The target is a DUF3060 domain-containing protein from Pseudorhodoplanes sp. Its binding site centers on an exposed strand near the C-terminus, together with the neighboring strands and loops.

Target sequence: MARSASLLLAALALAACGDNPDRTYSGVPGATHDCDQERKVAINGSGGTFTFSGTCERVSLNGASNTLTIEATKALDVKGDVNTVRIGAVDAISVSGSQNNVTYRTGLPGEQPKSASARGDRNGILQAK

Starting minibinder, 78 residues long: SEERERLRRENDEAYERAARKAGGRARRSASGRVSVIIPGASPEAQALFEKFNQLSSPDATEDELRQLLEQLREIISA

Predicted starting complex, target first:
């Protein structure tokens, strides 16, 4: 009982905490972020404007009506509503929620990301050339 | 209104078809609303999809929905 219960809790905890960010922006109107300094970034809030330079490993956006401009990131995760994201180069895109608009120019590396997924209502992931 | 809701459903269908015509993919949620993924969109198609996303608000008029539907159908028929 005791060791088995502890192992199950540890396994669930590891799954829940497996991708902790280096920086979290919460409830701020915006920032300019250097991905080469802090590579895993979470944005939790609404109505913000963020600019990312360099190459991030992961940008996670959770909220509404945010505008992000990203030079490059390996992964983008958007959860929320009415967010606008413009990316130069990206390798993986996951969008869920409503009315999120993500545009990218190229993959990272190559012409296309390795994966792109959009779930929910009226989301768009579009290549802008 | 019933007409507005009908136009929204027709726009969702046309949006799905326009995205597939442009070489993309579409996915419907449990509510029947559509999301799209479009690699290599033309500038005209990209502008129409951005306009569709902007007009998804509850304030879109019936005339705006009709105009968008005509533009989406033009992409499908090209």
């Amino acid at each position: 009982m005791a060791r088995s219960a502890s192992l199950l809790l540890a396994a669930l905890a590891l799954a829940a905490c497996g991708d902790n960010p280096d920086r979290t922006y919460s409830g701020v109107p915006g920032a300019t972020h250097d991905c080469d300094q802090e590579r895993k970034v979470a944005i939790n809030g609404s109505g913000g404007t963020f600019t990312f330079s360099g190459t991030c490993e992961r940008v996670s956006l959770n909220g509404a009506s945010n505008t992000l401009t990203i030079e490059a990131t390996k992964a983008l995760d958007v959860k929320g509503d009415v967010n606008t994201v413009r990316i130069g180069a990206v390798d993986a895109i996951s969008v869920s929620g409503s009315q999120n608009n993500v545009t990218y120019r190229t993959g990272l590396p190559g012409e296309q990301p390795k994966s792109a997924s959009a779930r929910g209502d009226r989301n768009g992931i579009l290549q802008a050339k | 209104s019933e007409e507005r809701e009908r136009l929204r459903r027709e726009n969702d269908e046309a949006y799905e078809r326009a995205a597939r015509k442009a070489g993309g993919r579409a996915r419907r949620s449990a509510s029947g609303r559509v999301s799209v993924i479009i690699p290599g969109a033309s500038p005209e198609a990209q502008a129409l999809f951005e306009k569709f996303n902007q007009l998804s608000s509850p304030d879109a008029t019936e005339d705006e929905l009709r105009q968008l539907l005509e533009q989406l159908r033009e992409i499908i028929s090209a």

All structures and outcomes here come from computation, and no affinity has been measured.

In the starting model, the binder's second strand lies alongside the target's exposed strand, with binder V34, V36 and I38 making backbone hydrogen bonds to target R122, N123, I125 and Q127. Binder S29, S31 and S35 engage the target loop around G120 and D121, while the binder's second helix covers target L126. Each new design is made from the best one so far, called the working design, and compared with it.

## Design 1: L55I

Binder L55, in the loop after the second helix, only grazes target R122. Changing it to isoleucine brings a predicted gain, and this becomes the working design. I55 has no consistent target contact, but nearby binder F52 now rests against target N123 and G124. The benefit may be indirect, arising from how the end of the helix settles.

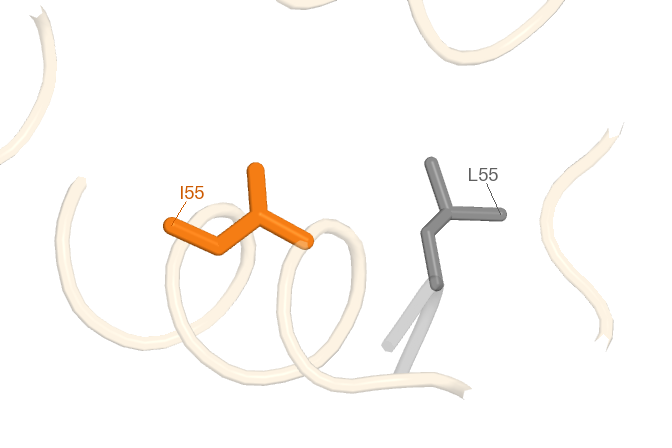
L55I, with the old binder laid onto the new pose, the old side chain gray and the new one orange; target residues, blue in close-ups, are too distant to appear. Dashes in these pictures mark polar contacts in a single prediction; the description keeps to bonds found in a majority of the models.

## Design 2: F49M

In the binder's second helix, F49 lies against target L126. With methionine here, predicted affinity is lower, so F49 stays. M49 still touches L126 and also reaches target A128, but a flexible chain may cover the leucine less effectively than a broad, nonpolar ring.

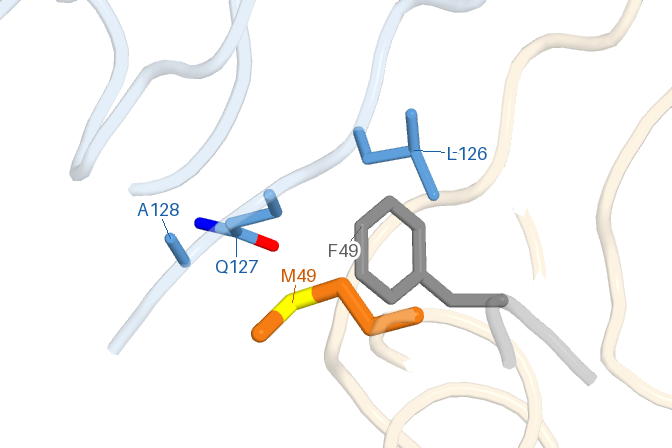
F49M beside target L126, Q127 and A128.

## Design 3: S29V

S29, on the binder's first strand, sits against target G120 and hydrogen-bonds to D121. Valine is computed to be strongly unfavorable and is not kept. V29 still meets G120, and binder R33 gains a salt bridge to D121, but binder S31 and S35 lose hydrogen bonds to target D121 and the R122 backbone, respectively. A branched side chain probably crowds this close approach to the target loop.

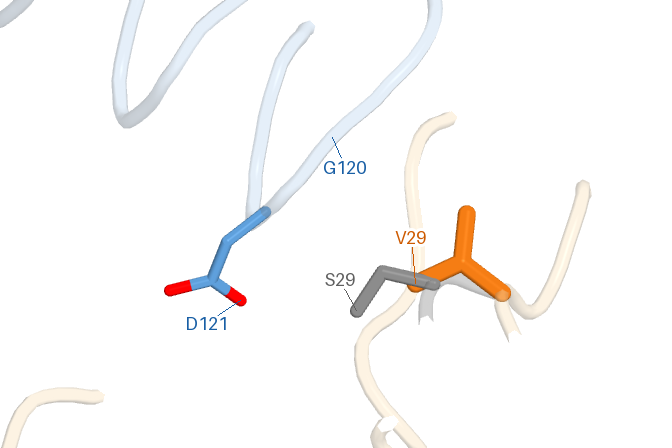
S29V with target G120 and D121.

## Design 4: S29T

Threonine now replaces the same serine, retaining a hydroxyl near target G120 and D121 while adding a methyl group. The result is a large predicted loss, and serine remains. T29 has no stable contact with the target, and the same S31 and S35 hydrogen bonds disappear, despite new contacts along the binder's second helix. Threonine branches as valine does, which points to shape as the problem.

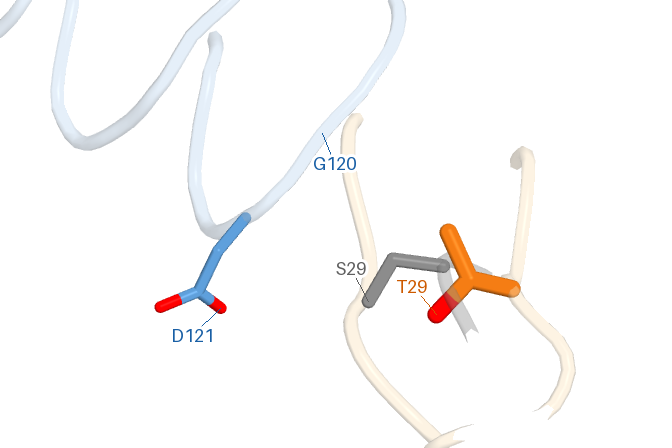
S29T near target G120 and D121.

## Design 5: G40P

Binder G40 follows the second strand and hydrogen-bonds through its backbone to target Q127. The proline variant is expected to be a much weaker binder and is dropped. It cannot be placed reliably on the target, so its contacts are unknown. Proline lacks a backbone NH and restricts the chain's angles, either of which could disrupt this loop.

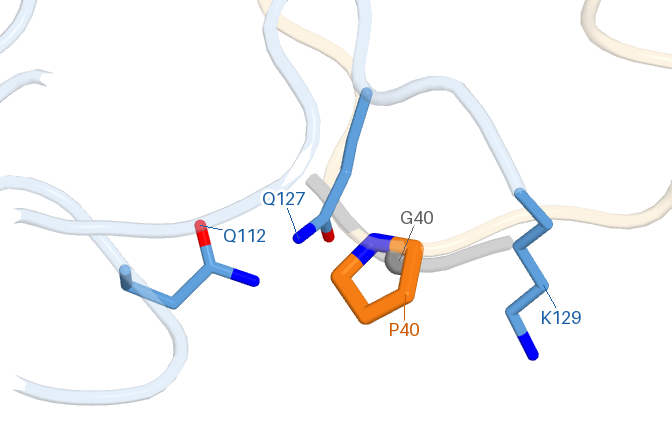
G40P with target Q112, Q127 and K129.

## Design 6: V34T, P39F and F49H

Three binder residues change together: V34, which pairs with the backbone of target R122; loop residue P39, which brushes target Y104, Q112 and Q127; and F49, over target L126. The combination is computed to be unfavorable, and none of it is carried forward.

T34 preserves the backbone pairing, F39 contacts target Q112, and H49 touches target T103 and L126. Elsewhere, binder D12 and I55 gain interactions with R122, while binder S35 loses contact with target A118. A more polar ring over L126 could be costly, but the effects of the substitutions cannot be separated.

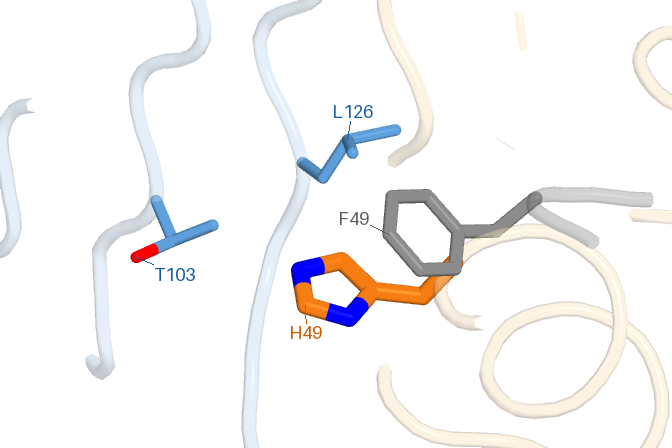
The F49H substitution with target T103 and L126.

## Design 7: A22L, A41L and Q54R

Binder A22 in the first helix and Q54 in the second have no lasting target contacts, while loop residue A41 touches target K129. Replacing all three gives a large predicted gain, and the working design takes on the whole set.

L22 remains off the interface. L41 leans on target L126 and forms backbone hydrogen bonds with Q127 and K129, extending the pairing between the chains. R54 reaches a new patch, lying against target V82 and hydrogen-bonding to T84 and the backbones of N83 and Q99. Binder E50 also gains a salt bridge to target R86 and a backbone hydrogen bond to N101, while binder F52 gives up its contacts with target R122 through G124. Both L41 and R54 are plausible contributors, though this design alone cannot divide the credit.

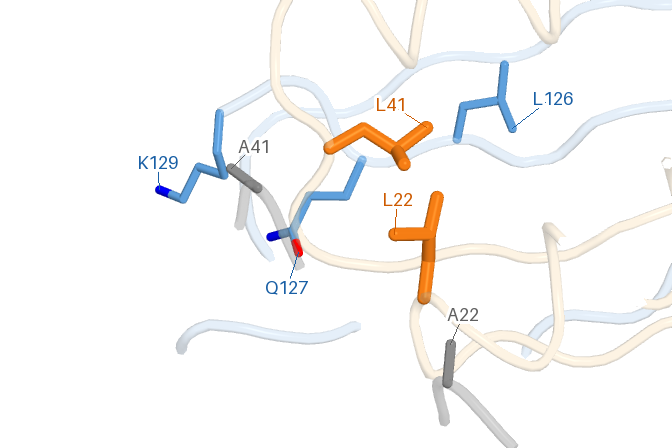
A41L and A22L, shown with target L126, Q127 and K129.

## Design 8: R27G

On the binder's first strand, R27 lies against target R119, bringing like charges close together. Glycine takes the side chain away, and predicted affinity is lower, so R27 is retained. G27 makes no regular contact with the target. The arginine's packing may outweigh the repulsion, or glycine may make the strand too flexible.

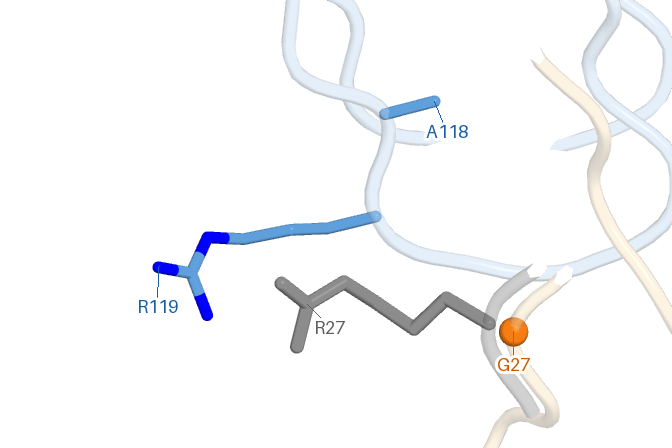
R27G next to target A118 and R119.

## Design 9: R54S

Serine replaces binder R54, which spans target V82, N83, T84 and Q99. This design is expected to be a far weaker binder, and the arginine stays. S54 keeps only a hydrogen bond from its backbone to Q99, and binder E50 loses its packing against target N101. Serine appears too short to reach the patch, supporting a role for R54 in the earlier predicted gain.

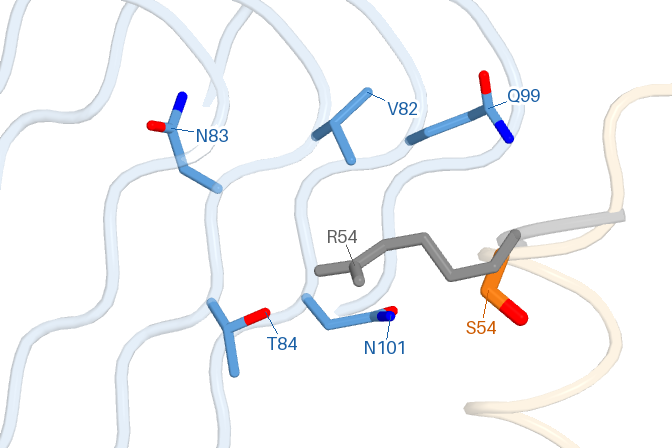
R54S with target V82, N83, T84, Q99 and N101.

## Design 10: S35F, I37Q and E50F

On the binder's second strand, S35 touches target A118 and hydrogen-bonds to G120, R122 and N123, while I37 contacts target A116, S117, A118 and I125. Binder E50 engages target R86 and N101 from the second helix. Together, the substitutions produce a large predicted loss and are discarded.

No dependable bound arrangement emerges. Crowding at position 35, added polarity at 37 and the missing charge at 50 are all possible causes, and none can be singled out.

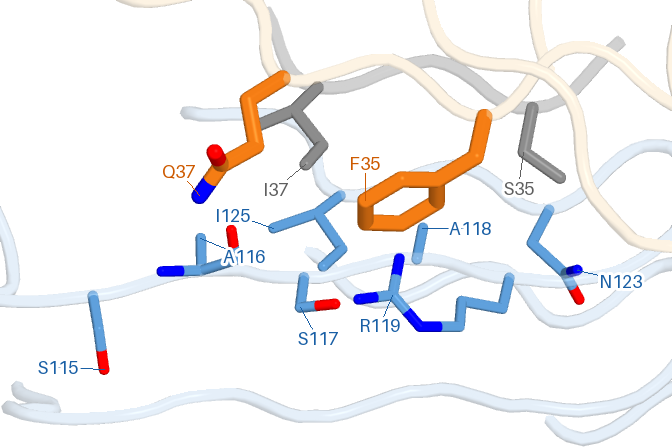
S35F and I37Q laid onto the earlier design's pose, with target residues including A116, A118, N123 and I125.

## Design 11: I37V

Valine trims one carbon from binder I37, the neighbor of target A116, S117, A118 and I125. Predicted affinity is higher, and V37 joins the working design. Of those partners it keeps only I125, and binder S35 loses its hydrogen bond to the target R122 backbone. The contacts do not explain the improvement, although a smaller residue well suited to strands might let the chains fit with less strain.

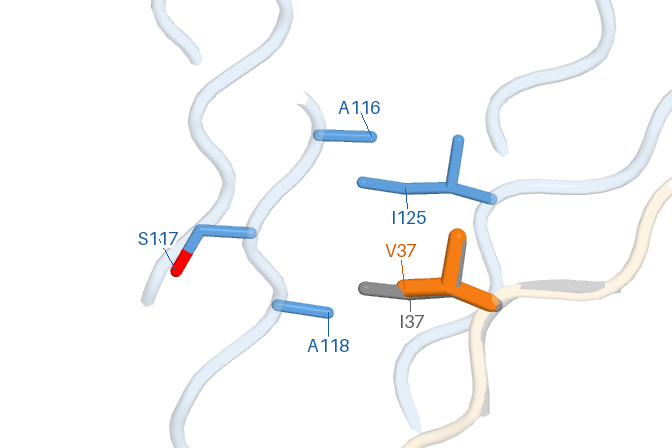
I37V among target A116, S117, A118 and I125.

## Design 12: E50I

Binder E50 forms a salt bridge with target R86, and both touches N101 and hydrogen-bonds to it through the binder backbone. Isoleucine here is computed to be highly unfavorable, leaving the working design as it is. I50 makes only glancing contact with N101, and binder L41 loses its backbone pairing with target K129. The salt bridge probably helps hold this part of the binder in position.

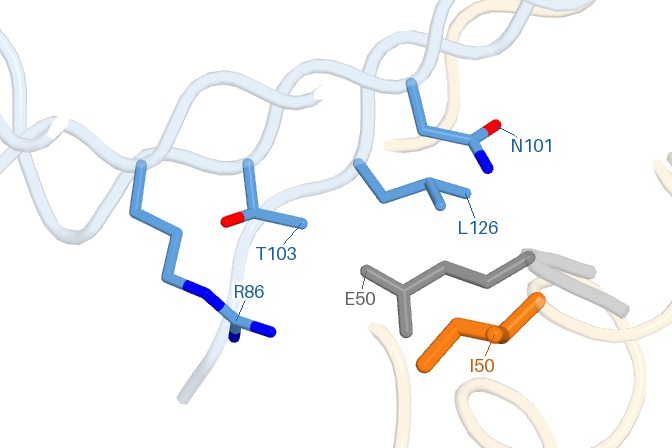
E50I with target R86, N101, T103 and L126.

## Design 13: F52H

By now, F52 in the binder's second helix only skims target R122. Histidine leaves predicted affinity about the same and is not adopted. H52 is just as marginal to the interface, which likely explains why the ring's polarity matters little.

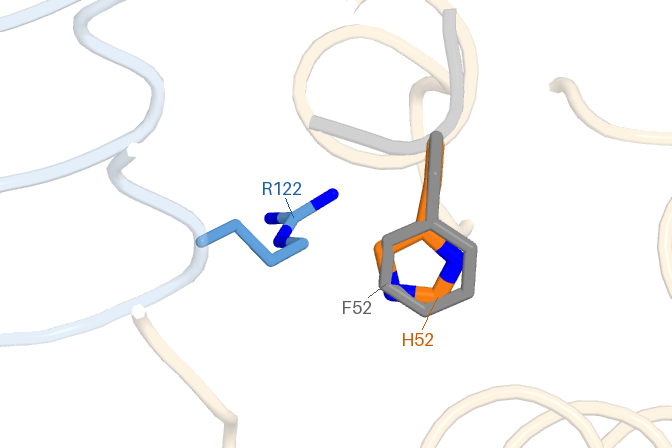
F52H near target R122.

## Design 14: V37H

Histidine takes the place of binder V37, which rests on target I125. A large predicted loss follows, so valine is kept. H37 maintains the I125 contact, adds target A116 and hydrogen-bonds to target Y104. These additions may fail to repay the cost of fitting a larger, polar ring into a spot suited to a compact, nonpolar group.

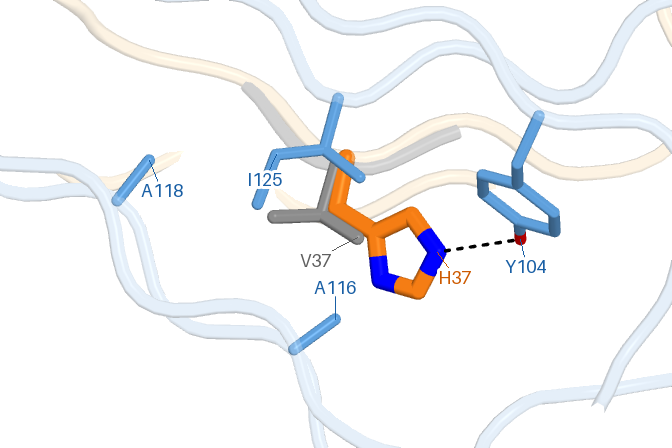
V37H with target Y104, A116, A118 and I125.

## Design 15: N53W

From the binder's second helix, N53 hydrogen-bonds to target N101, touches R122 and N123, and bonds through its backbone to Q99. With tryptophan, predicted affinity is much lower, and the substitution is rejected. W53 engages only Q99, while binder E50 loses its hold on N101 and binder L41 its pairing with target K129. The bulky ring probably displaces the helix from a surface that asparagine fits closely.

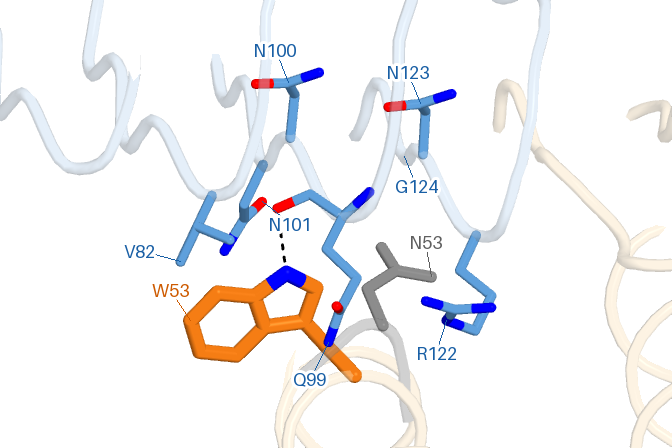
N53W amid target residues including Q99, N101, R122 and N123.

## Design 16: R25T

R25, on the binder's first strand, donates a hydrogen bond to the backbone of target A116. The change to threonine is computed to be roughly neutral, and the working design keeps R25. T25 has no persistent target contact, suggesting that the original bond contributes little.

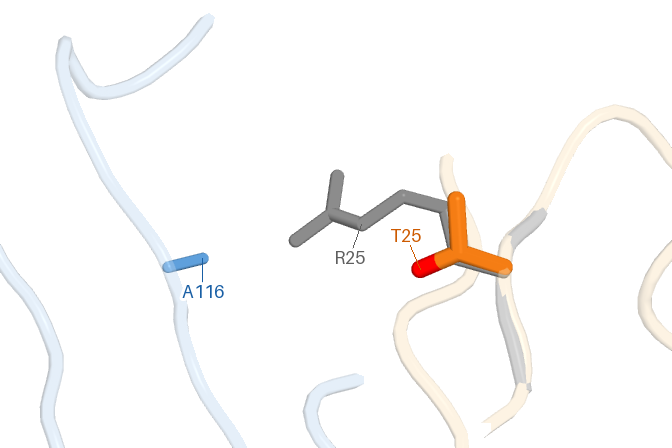
R25T with target A116.

## Design 17: R54K

Lysine preserves the positive charge of binder R54 at the patch formed by target V82, N83, T84 and Q99. The variant is expected to be a much weaker binder and is set aside. K54 hydrogen-bonds to T84 and, through its own backbone, to Q99, but loses the V82 contact and the bonds to the target backbone. Charge alone seems insufficient, whereas arginine's flat guanidinium group can donate hydrogen bonds in several directions at once.

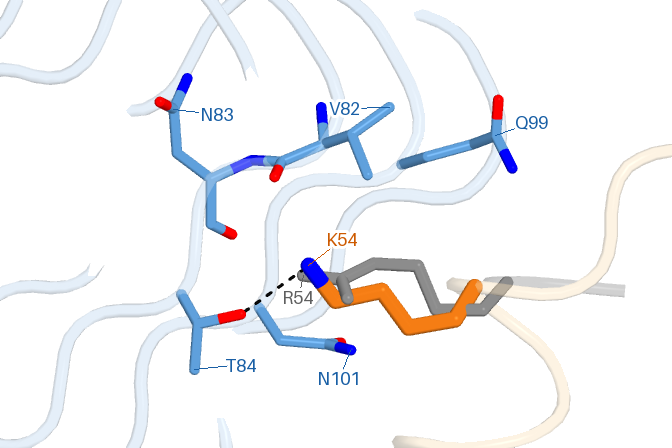
R54K beside target V82, N83, T84, Q99 and N101.

## Design 18: E50D

Aspartate shortens binder E50, the partner of target R86 and N101, by one carbon while keeping its charge. This causes a large predicted loss, and glutamate stays. D50 holds neither partner, and contacts from binder L41 to target K129 and from binder N53 to target N123 also lapse. The position appears to need reach as well as negative charge.

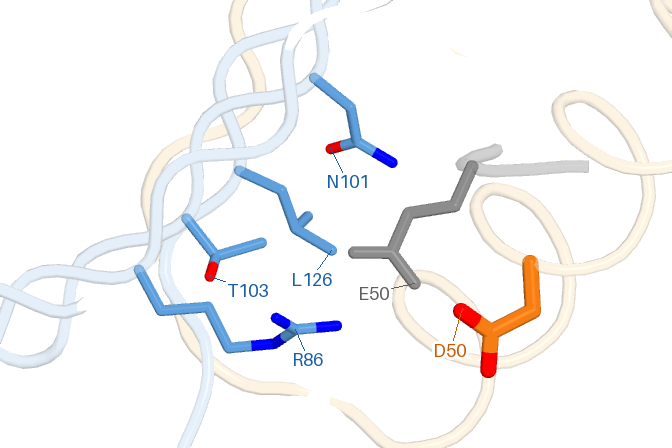
E50D alongside target R86, N101, T103 and L126.

## Design 19: S29A

Alanine removes the hydroxyl from binder S29, which touches target G120 and hydrogen-bonds to D121. Predicted affinity is essentially unchanged, and serine is retained. A29 still fits against G120 without the hydrogen bond. Taken with the valine and threonine results, this suggests that small size matters more here than the hydroxyl does.

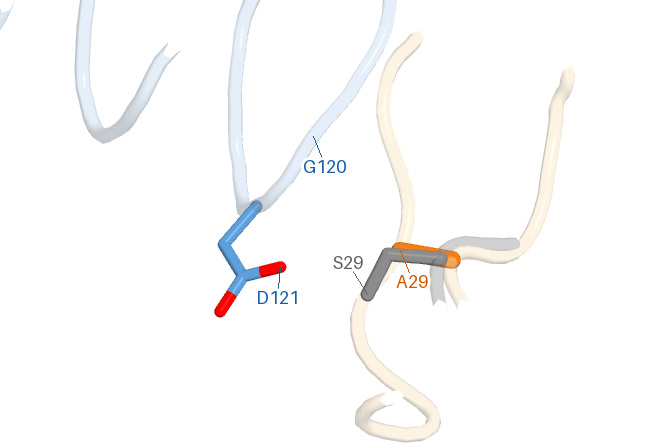
S29A with target G120 and D121.

## The resulting binder and what the target favors

The best design overall is design 11, which carries A22L, I37V, A41L, Q54R and L55I. Its interface is modelled with confidence, and its predicted affinity is much higher than that of the starting binder.

Final sequence: SEERERLRRENDEAYERAARKLGGRARRSASGRVSVVIPGLSPEAQALFEKFNRISSPDATEDELRQLLEQLREIISA

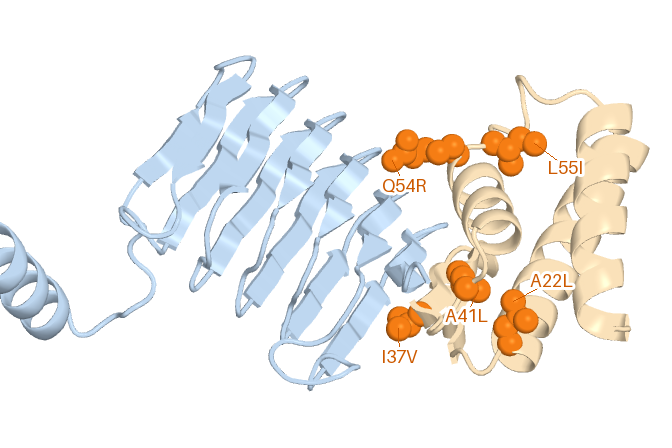
The whole final complex, with the target pale blue, the binder pale orange and side chains that differ from the start as orange spheres.

The predictions favor a binder whose backbone, from V34 to L41, pairs with the target from R122 to K129. Along that stretch, compact, nonpolar valine suits position 37 better than isoleucine and far better than histidine, and proline is best avoided at 40. Binder I38, L41 and F49 give target L126 a hydrophobic cover, with phenylalanine preferred to methionine at 49, although L41 is never tested alone.

Near target G120 and D121, the models favor a small, unbranched residue at binder position 29, with S31 and S35 supplying hydrogen bonds nearby. Binder R27 is better kept than reduced to glycine, despite the like charge facing it. Positions 25 and 52 tolerate the substitutions tried, and isoleucine is preferred to leucine at 55.

On the binder's second helix, the predictions call for specific polar side chains: glutamate at 50 to reach target R86, a modest hydrogen-bonding residue such as asparagine at 53 for target N101, and arginine at 54 for target V82, N83, T84 and Q99. The changes to avoid there are a bulky ring at 53 and shorter replacements at 50 or 54, even those that preserve the charge.